Biochemist: The target is SFRICE_038216, from Obtectomera.

Target sequence: MSMGGGYCLPSGDEFIFRDTYGGISLMFAANQTTKTLMPNTTFRVLEPASFSVSADRRFLLLAQNVRKIHTHSYLARYTVYDILTT

Starting minibinder: ESLEDFILKVAKLILSGNYEEARKTIKEEIKKGGYKRIYLLFIEDDEEEPGRVTIIPIISKSDEDDEEDEKEFRKIVEENKGKKTREFVVEAQ

This is the structural model for those sequences.
């Protein structure tokens, strides 16, 4: 789960990171190839506080807000981005 | 298990058309977390953003906030009127 820079997936050979264009990319360590998961233009619109990828690498989860709204309740907003259809 | 894992599980079920399993999953989260109610709005993107969905939960820990949480959820639903949405309101009992 990432809060900014990047993180290594449990397999140990994949790395999720913020790329130089400001988007989110996946790097395969074995051959150092990269794949854009989300472009900067989308990232700037969503302004997520954090992001992670699903275990099967099919979905990118963006947490945009988790906040208290009343004494005993809270509101959140999440965007689920299907990597395979983009 | 984190809130993010719960959200992903529900999103996958709704995208697969498995609405009864989605409701059961929400009920299990209520039991695990000791909550009273979860409101959840699922929003499918339009043609400009295919493959993107938004999930907006309100998680209530007490009946004390019932009216306020209901009003907030209805406001969120109204703000997304006209989009392809699905609502879930699931209670502890």
């Amino acid at each position: 789960m990432s809060m900014g820079g990047g993180y290594c997936l449990p397999s140990g050979d994949e790395f999720i990171f913020r790329d130089t264009y400001g988007g989110i990319s996946l790097m395969f360590a074995a051959n150092q190839t990269t794949k854009t998961l989300m472009p900067n233009t989308t990232f700037r619109v969503l302004e997520p506080a954090s992001f992670s990828v699903s275990a099967d690498r099919r979905f990118l989860l963006l947490a945009q807000n988790v906040r208290k709204i009343h004494t005993h309740s809270y509101l959140a907003r999440y965007t689920v981005y299907d990597i395979l259809t983009t | 298990e984190s809130l993010e894992d719960f959200i992903l599980k529900v999103a996958k079920l709704i995208l697969s058309g498995n609405y009864e399993e989605a409701r059961k999953t929400i009920k299990e989260e209520i039991k695990k977390g000791g909550y009273k109610r979860i409101y959840l709005l699922f929003i499918e993107d339009d043609e400009e953003e295919p493959g993107r969905v938004t999930i907006i939960p309100i998680i209530s820990k007490s009946d004390e906030d019932d009216e306020e949480d209901e009003k907030e959820f209805r406001k969120i639903v109204e703000e997304n009127k006209g989009k392809k949405t699905r609502e879930f309101v699931v209670e502890a009992q």

All structures and binding changes here come from computation, not measurement.

In the first trial, L8V changes a first-helix leucine touching the target's Ser54, Leu61 and Val80, and R52W a strand arginine against its Leu46, Thr79 and Tyr81. Is affinity likely to rise or fall?

Structural biologist: Likely to fall. Val8 trades the target's Val80 for Phe59, while Trp52 additionally reaches its Met38, Leu62 and Val80. Valine may be too short or tryptophan too bulky; the swaps can't be separated.

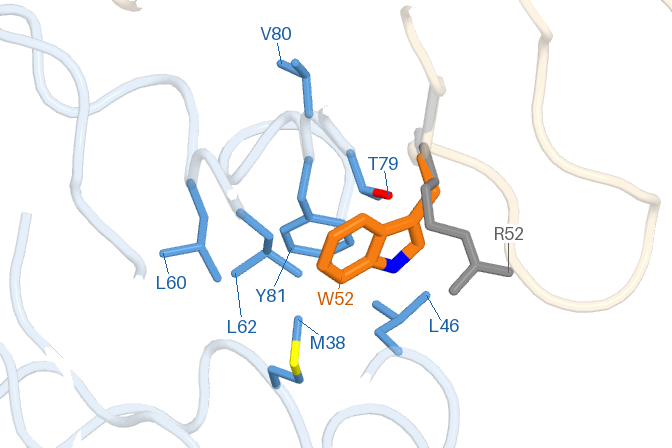
R52W near the target's Leu46, Thr79 and Tyr81, with the old side chain gray, the new orange and target residues blue. Throughout, dashed lines are the polar contacts of just the one model drawn; the text follows the consensus of the predictions, so the two can differ.

Biochemist: Does L8E, alone at that same leucine, weaken or strengthen the association?

Structural biologist: It weakens it in the prediction. Glu8 keeps only the target's Ser54, losing Leu61 and Val80. A carboxylate probably suits that greasy surface poorly.

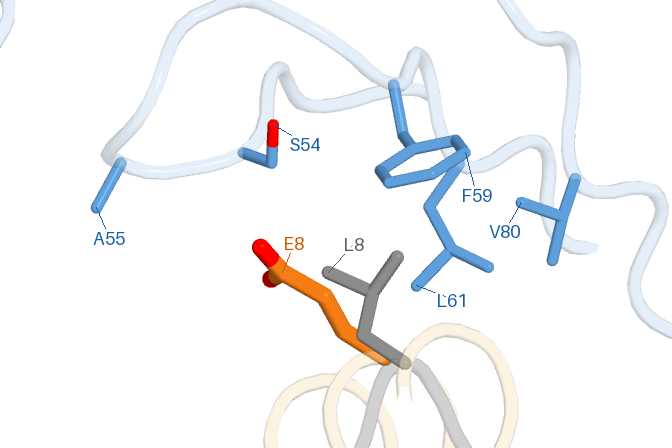
L8E with the target's Ser54, Leu61 and Val80.

Biochemist: What would you expect from L3M with E68T? First-helix Leu3 rests on the target's Tyr78, and third-helix Glu68 on its His70.

Structural biologist: Weaker binding, probably. Thr68 stays on the target's His70, but Met3 only grazes Tyr74 and Tyr78. Backbone hydrogen bonds to its Ala76 and Asp82 disappear, suggesting looser strand pairing.

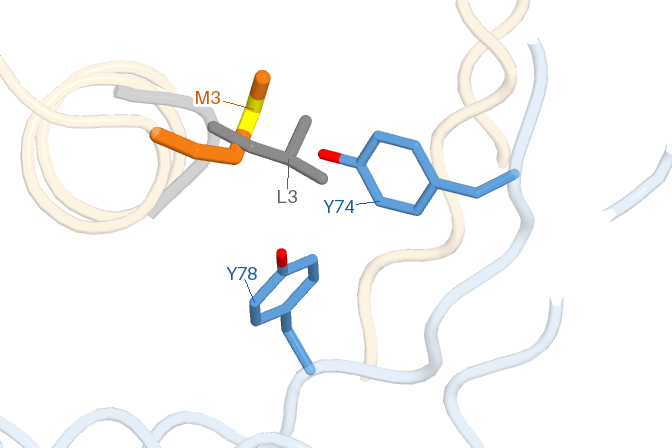
L3M with the target's Tyr74 and Tyr78.

Biochemist: Strand residue Val53 meets the target's Val80 through both its side chain and a backbone hydrogen bond. Is V53S going to bind worse?

Structural biologist: No, it's predicted to bind better, and becomes the parent sequence. Ser53 keeps the hydrogen bond and gives up the packing. A smaller side chain may let the strands settle together, though the contacts don't show why.

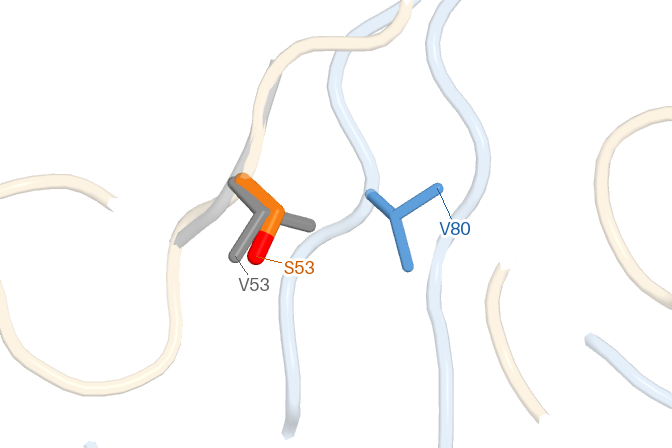
V53S with the target's Val80.

Biochemist: Any benefit from I59L, D69G and I76M? Strand residue Ile59 makes a backbone hydrogen bond to the target's Tyr74. In the third helix, Asp69 hydrogen-bonds to the target's Ser73, and Ile76 touches its Leu75.

Structural biologist: No predicted benefit or harm, so the parent sequence stands. Leu59 keeps its bond and leans against the target's Tyr74, Met76 still meets Leu75, and Gly69 loses the Ser73 bond. Gains and losses may cancel.

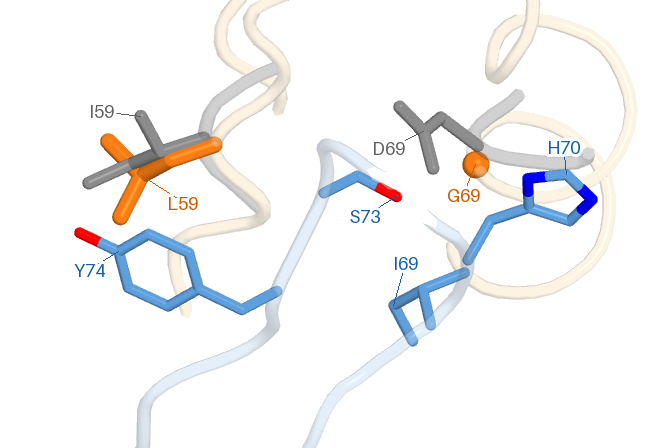
I59L and D69G with the target's Ile69, Ser73 and Tyr74.

Biochemist: In this parent sequence, Leu8 lies against the target's Ser54. Is L8H expected to enhance or reduce affinity?

Structural biologist: Expected to reduce it. His8 hydrogen-bonds to the target's Ser52 and touches its Val53, Ser54 and Leu61. The added contacts may not repay the cost of shielding a polar ring from water.

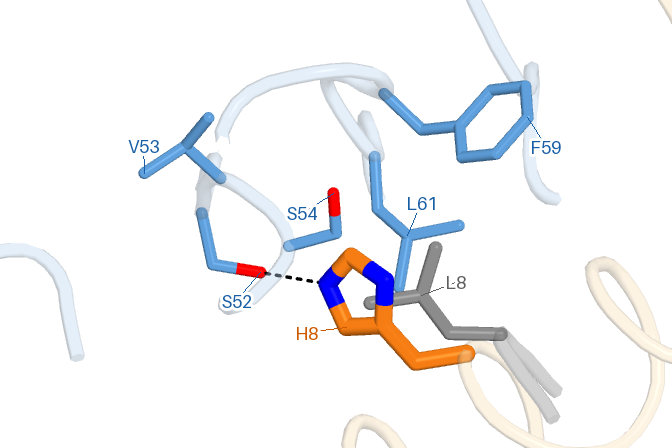
L8H with the target's Ser52, Val53, Ser54 and Leu61.

Biochemist: Assess K12E with I58V. First-helix Lys12 forms a salt bridge with the target's Asp56 and touches Phe59; strand residue Ile58 sits against its Ile69 and Leu75.

Structural biologist: Likely to lose affinity. Glu12 still touches the target's Phe59 but puts a negative charge beside Asp56, and the shorter Val58 only skims its former partners. Repulsion and poorer packing could both contribute.

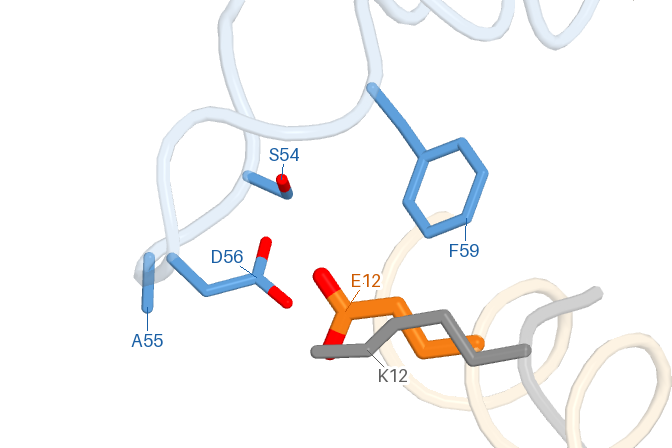
K12E with the target's Asp56 and Phe59.

Biochemist: First-helix Leu15 touches the target's Phe59. Strand residue Ile55 contacts its Val80 and makes a backbone hydrogen bond to Tyr78. Does L15Y with I55V weaken or strengthen binding?

Structural biologist: Neither, by prediction, and the parent sequence stays. Tyr15 leaves the target's Phe59 and just brushes Asp82. Val55 loses Val80 but retains the backbone bond, which may matter more.

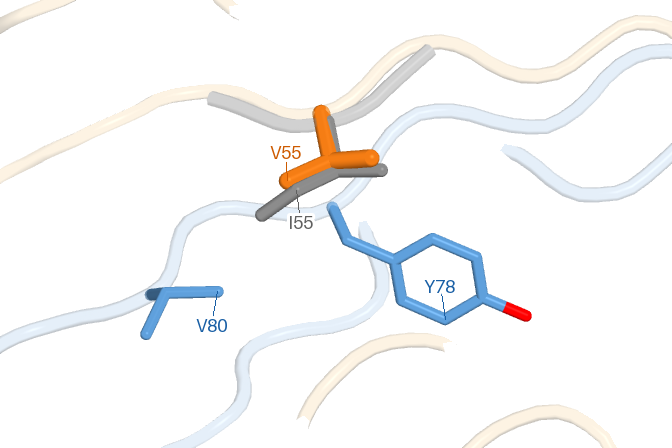
I55V with the target's Tyr78 and Val80.

Biochemist: What would you expect from T54R with E68K? Strand residue Thr54 touches the target's Arg77, and Glu68 its His70.

Structural biologist: Stronger binding, probably, and both swaps carry forward. Arg54 only grazes the target's Tyr78 and Thr79, while Lys68 stays on His70. The binder's Asp65 gains contacts with the target's Thr71 and Ser73. Making this acidic binder less negative might help, but neither swap is isolated.

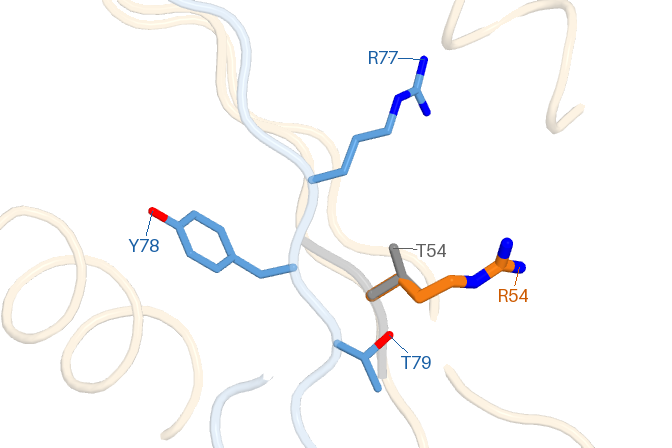
T54R with the target's Arg77, Tyr78 and Thr79.

Biochemist: Leu8 now touches the target's Ser54 and Leu61, Leu15 its Phe59, and Ile59 bonds to the Tyr74 backbone. Will L8K, L15E and I59A together bind worse?

Structural biologist: Yes, far worse in the prediction. No reliable bound arrangement emerges, so there are no new contacts to read. Placing charges against a hydrophobic patch is a plausible cause, though trimming the binder's Ile59 may contribute.

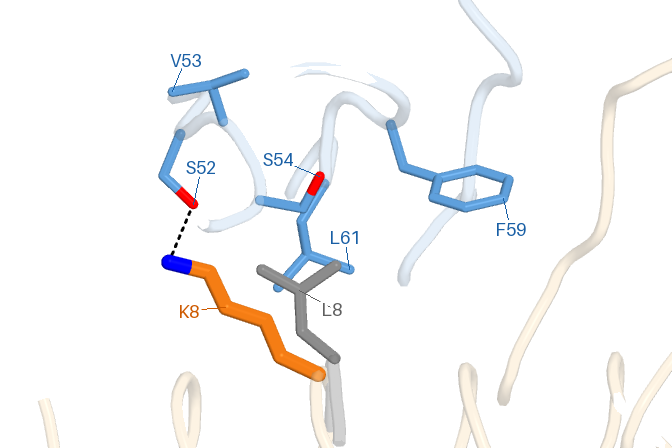
L8K with the target's Ser54, Phe59 and Leu61.

Biochemist: Any benefit from L3Y with I56L? Leu3 now only skims the target's Tyr78, and strand residue Ile56 rests against its Arg77.

Structural biologist: None; it's a large predicted liability. Tyr3 settles on the target's Tyr78 and Leu56 keeps Arg77. However, the binder's Pro57 loses its backbone bond and packing with the target's Ala76, and the binder's Ile58 leaves Leu75. A bulky ring, or the loss of a strand-favoring branched residue, may distort the pairing.

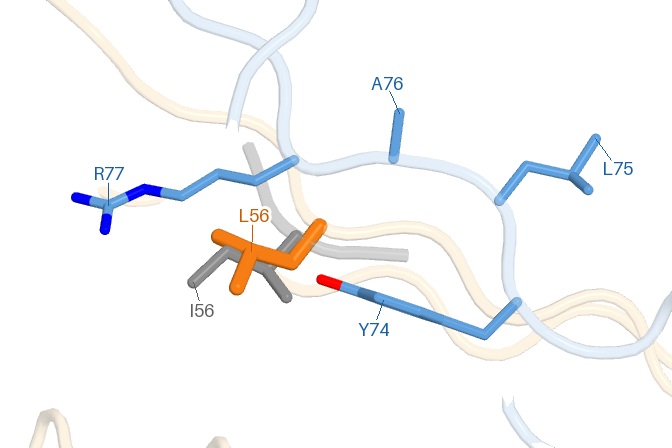
I56L with the target's Leu75, Ala76 and Arg77.

Biochemist: Next come L8M, A11G and P57A. In the first helix, Leu8 touches the target's Ser54 and Leu61, and Ala11 its Val80. Strand residue Pro57 contacts the target's Ala76 and Tyr78, with a backbone bond to Ala76. Enhancing or reducing?

Structural biologist: Expected to be enhancing, giving a new parent sequence. Met8 keeps the leucine's partners and adds the target's Phe59. Gly11 loses its contact, and Ala57 retains only the backbone bond. Flexible methionine may fit the patch better, and removing proline may relax the strand, but the credit can't be divided.

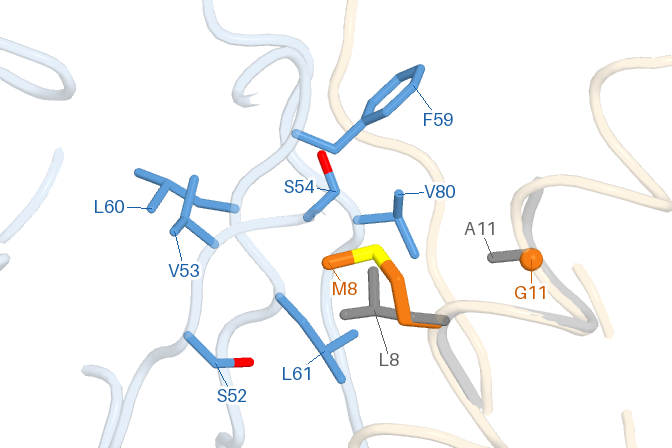
L8M and A11G with the target's Ser54, Phe59, Leu61 and Val80.

Biochemist: Assess S60Q. This strand serine makes only glancing contact with the target's His72 and Ser73.

Structural biologist: Affinity probably holds, and the swap isn't kept. Gln60 brushes the same residues, so its extra length apparently finds nothing to grip.

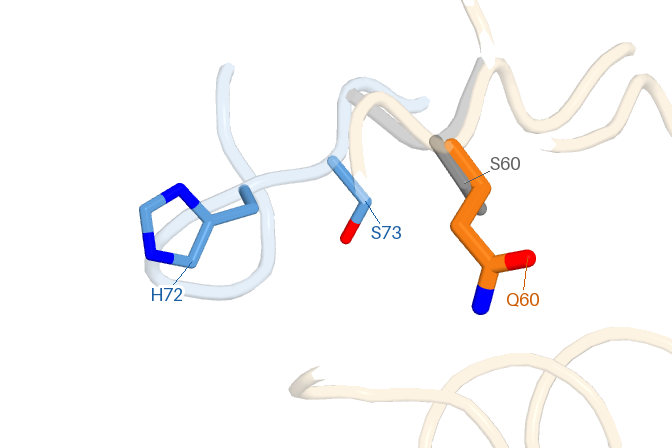
S60Q with the target's His72 and Ser73.

Biochemist: Second-helix Arg23 has no lasting contact with the target. Loop residue Lys61 touches the target's His72 and Tyr74 and bonds to the His72 backbone. Does R23G with K61G weaken or strengthen the association?

Structural biologist: It's predicted to do neither, leaving the parent sequence in place. Gly23 remains out of contact, and Gly61 loses the packing but keeps the backbone bond. The lysine side chain therefore seems dispensable.

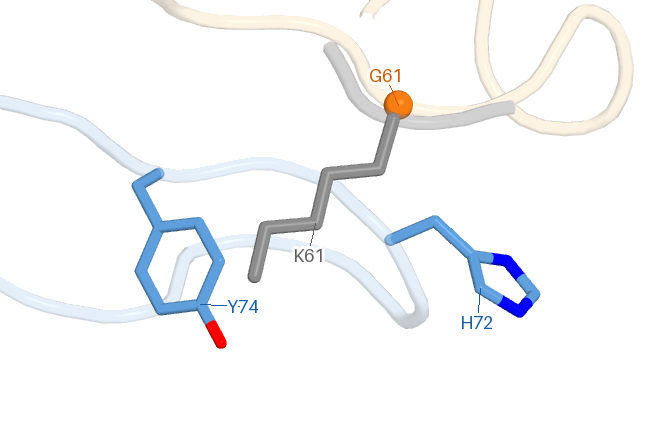
K61G with the target's His72 and Tyr74.

Biochemist: What would you expect from S2A with L15V? Ser2, near the binder's amino terminus, makes no persistent contact, while Leu15 touches the target's Phe59.

Structural biologist: Weaker binding, likely. Neither new residue holds on to the target. Valine is shorter and less comfortable in a helix, which may matter. Lost Phe59 contact alone is an incomplete explanation, since the Tyr15 variant lost it without a predicted penalty.

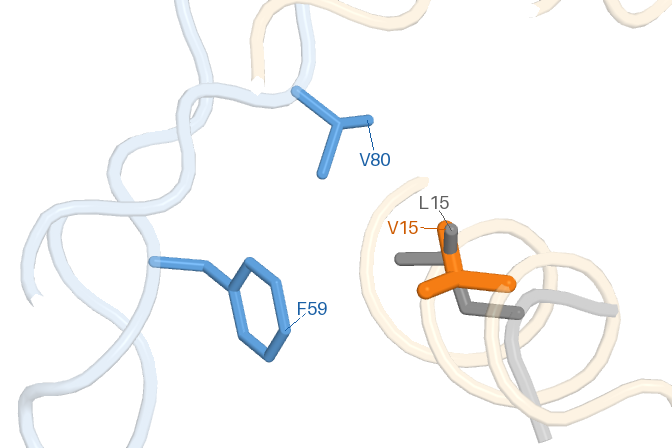
L15V with the target's Phe59 and Val80.

Biochemist: Third-helix Arg74 doesn't engage the target. Is R74E going to bind worse?

Structural biologist: Yes, worse by prediction. Glu74 doesn't engage it either, so the contacts offer no explanation. More negative charge might unsettle an already acidic helix.

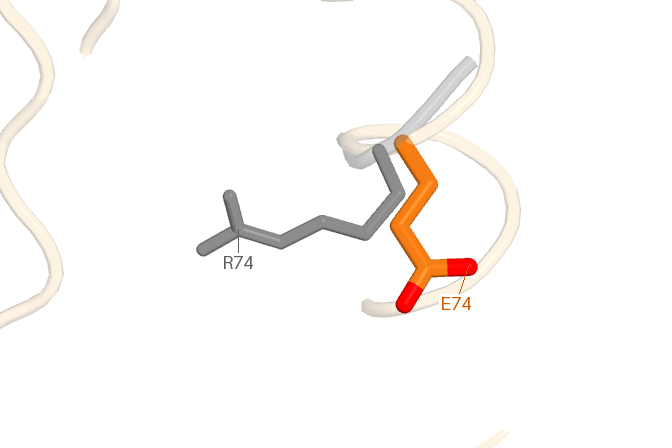
R74E, with no target residue near enough to draw.

Biochemist: Any benefit from R54E with E64Q? Arg54 grazes the target's Tyr78 and Thr79, and loop residue Glu64 touches and hydrogen-bonds to its His72.

Structural biologist: None; the pair is a predicted liability. Yet Glu54 forms a salt bridge with the target's Arg77, and Gln64 preserves the His72 interactions. The contacts don't explain the loss, though exposed salt bridges often contribute little because water competes for both partners.

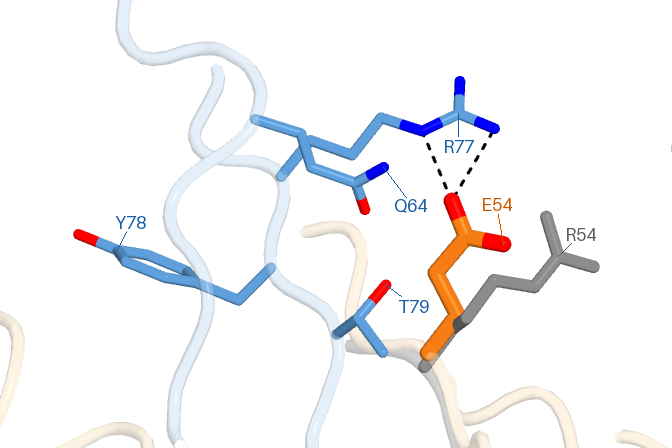
R54E with the target's Arg77, Tyr78 and Thr79.

Biochemist: Which design is best overall?

Structural biologist: The one carrying L8M, A11G, V53S, T54R, P57A and E68K. It is predicted to bind far better than the start, with a confidently modelled interface.

Final sequence: ESLEDFIMKVGKLILSGNYEEARKTIKEEIKKGGYKRIYLLFIEDDEEEPGRSRIIAIISKSDEDDEKDEKEFRKIVEENKGKKTREFVVEAQ

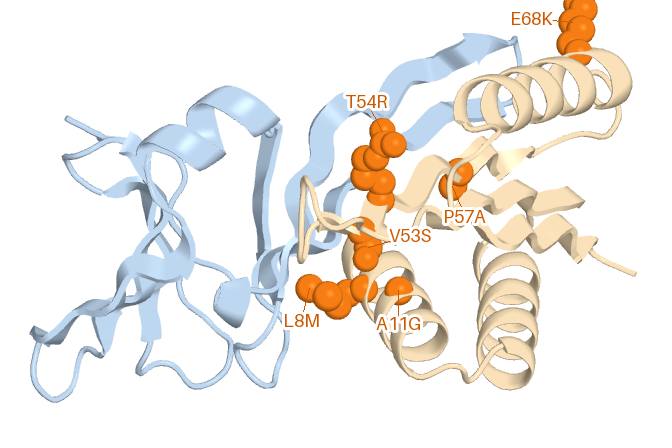
The final complex, with the target pale blue, the binder pale orange and side chains that differ from the start as orange spheres.

Biochemist: What does this target want from a binder?

Structural biologist: The predictions favor, above all, an intact paired strand. Binder residues 51, 53, 55, 57, 59 and 61 make backbone hydrogen bonds along the target from Asp82 to His72. Small side chains can serve here: serine helps at 53, alanine is accommodated at 57, and glycine is tolerated at 61. The best design keeps the binder's Ile56 against the target's Arg77, and Ile58 against its Ile69 and Leu75.

On the first helix, they favor methionine or leucine at 8 for the patch around the target's Phe59 and Leu61, lysine at 12 opposite its Asp56, and leucine at 15, where tyrosine also seems tolerated. The binder's polar Glu64, Asp65 and Asp69 hydrogen-bond to the target's stretch from Thr71 to Ser73.

They disfavor polar or charged side chains at 8 and changes that loosen the strand pairing. Every variant introducing glutamate, at 8, 12, 15, 54 or 74, is predicted to bind worse, although only those at 8 and 74 are isolated. An added contact, even a salt bridge, is not by itself reason to expect stronger binding.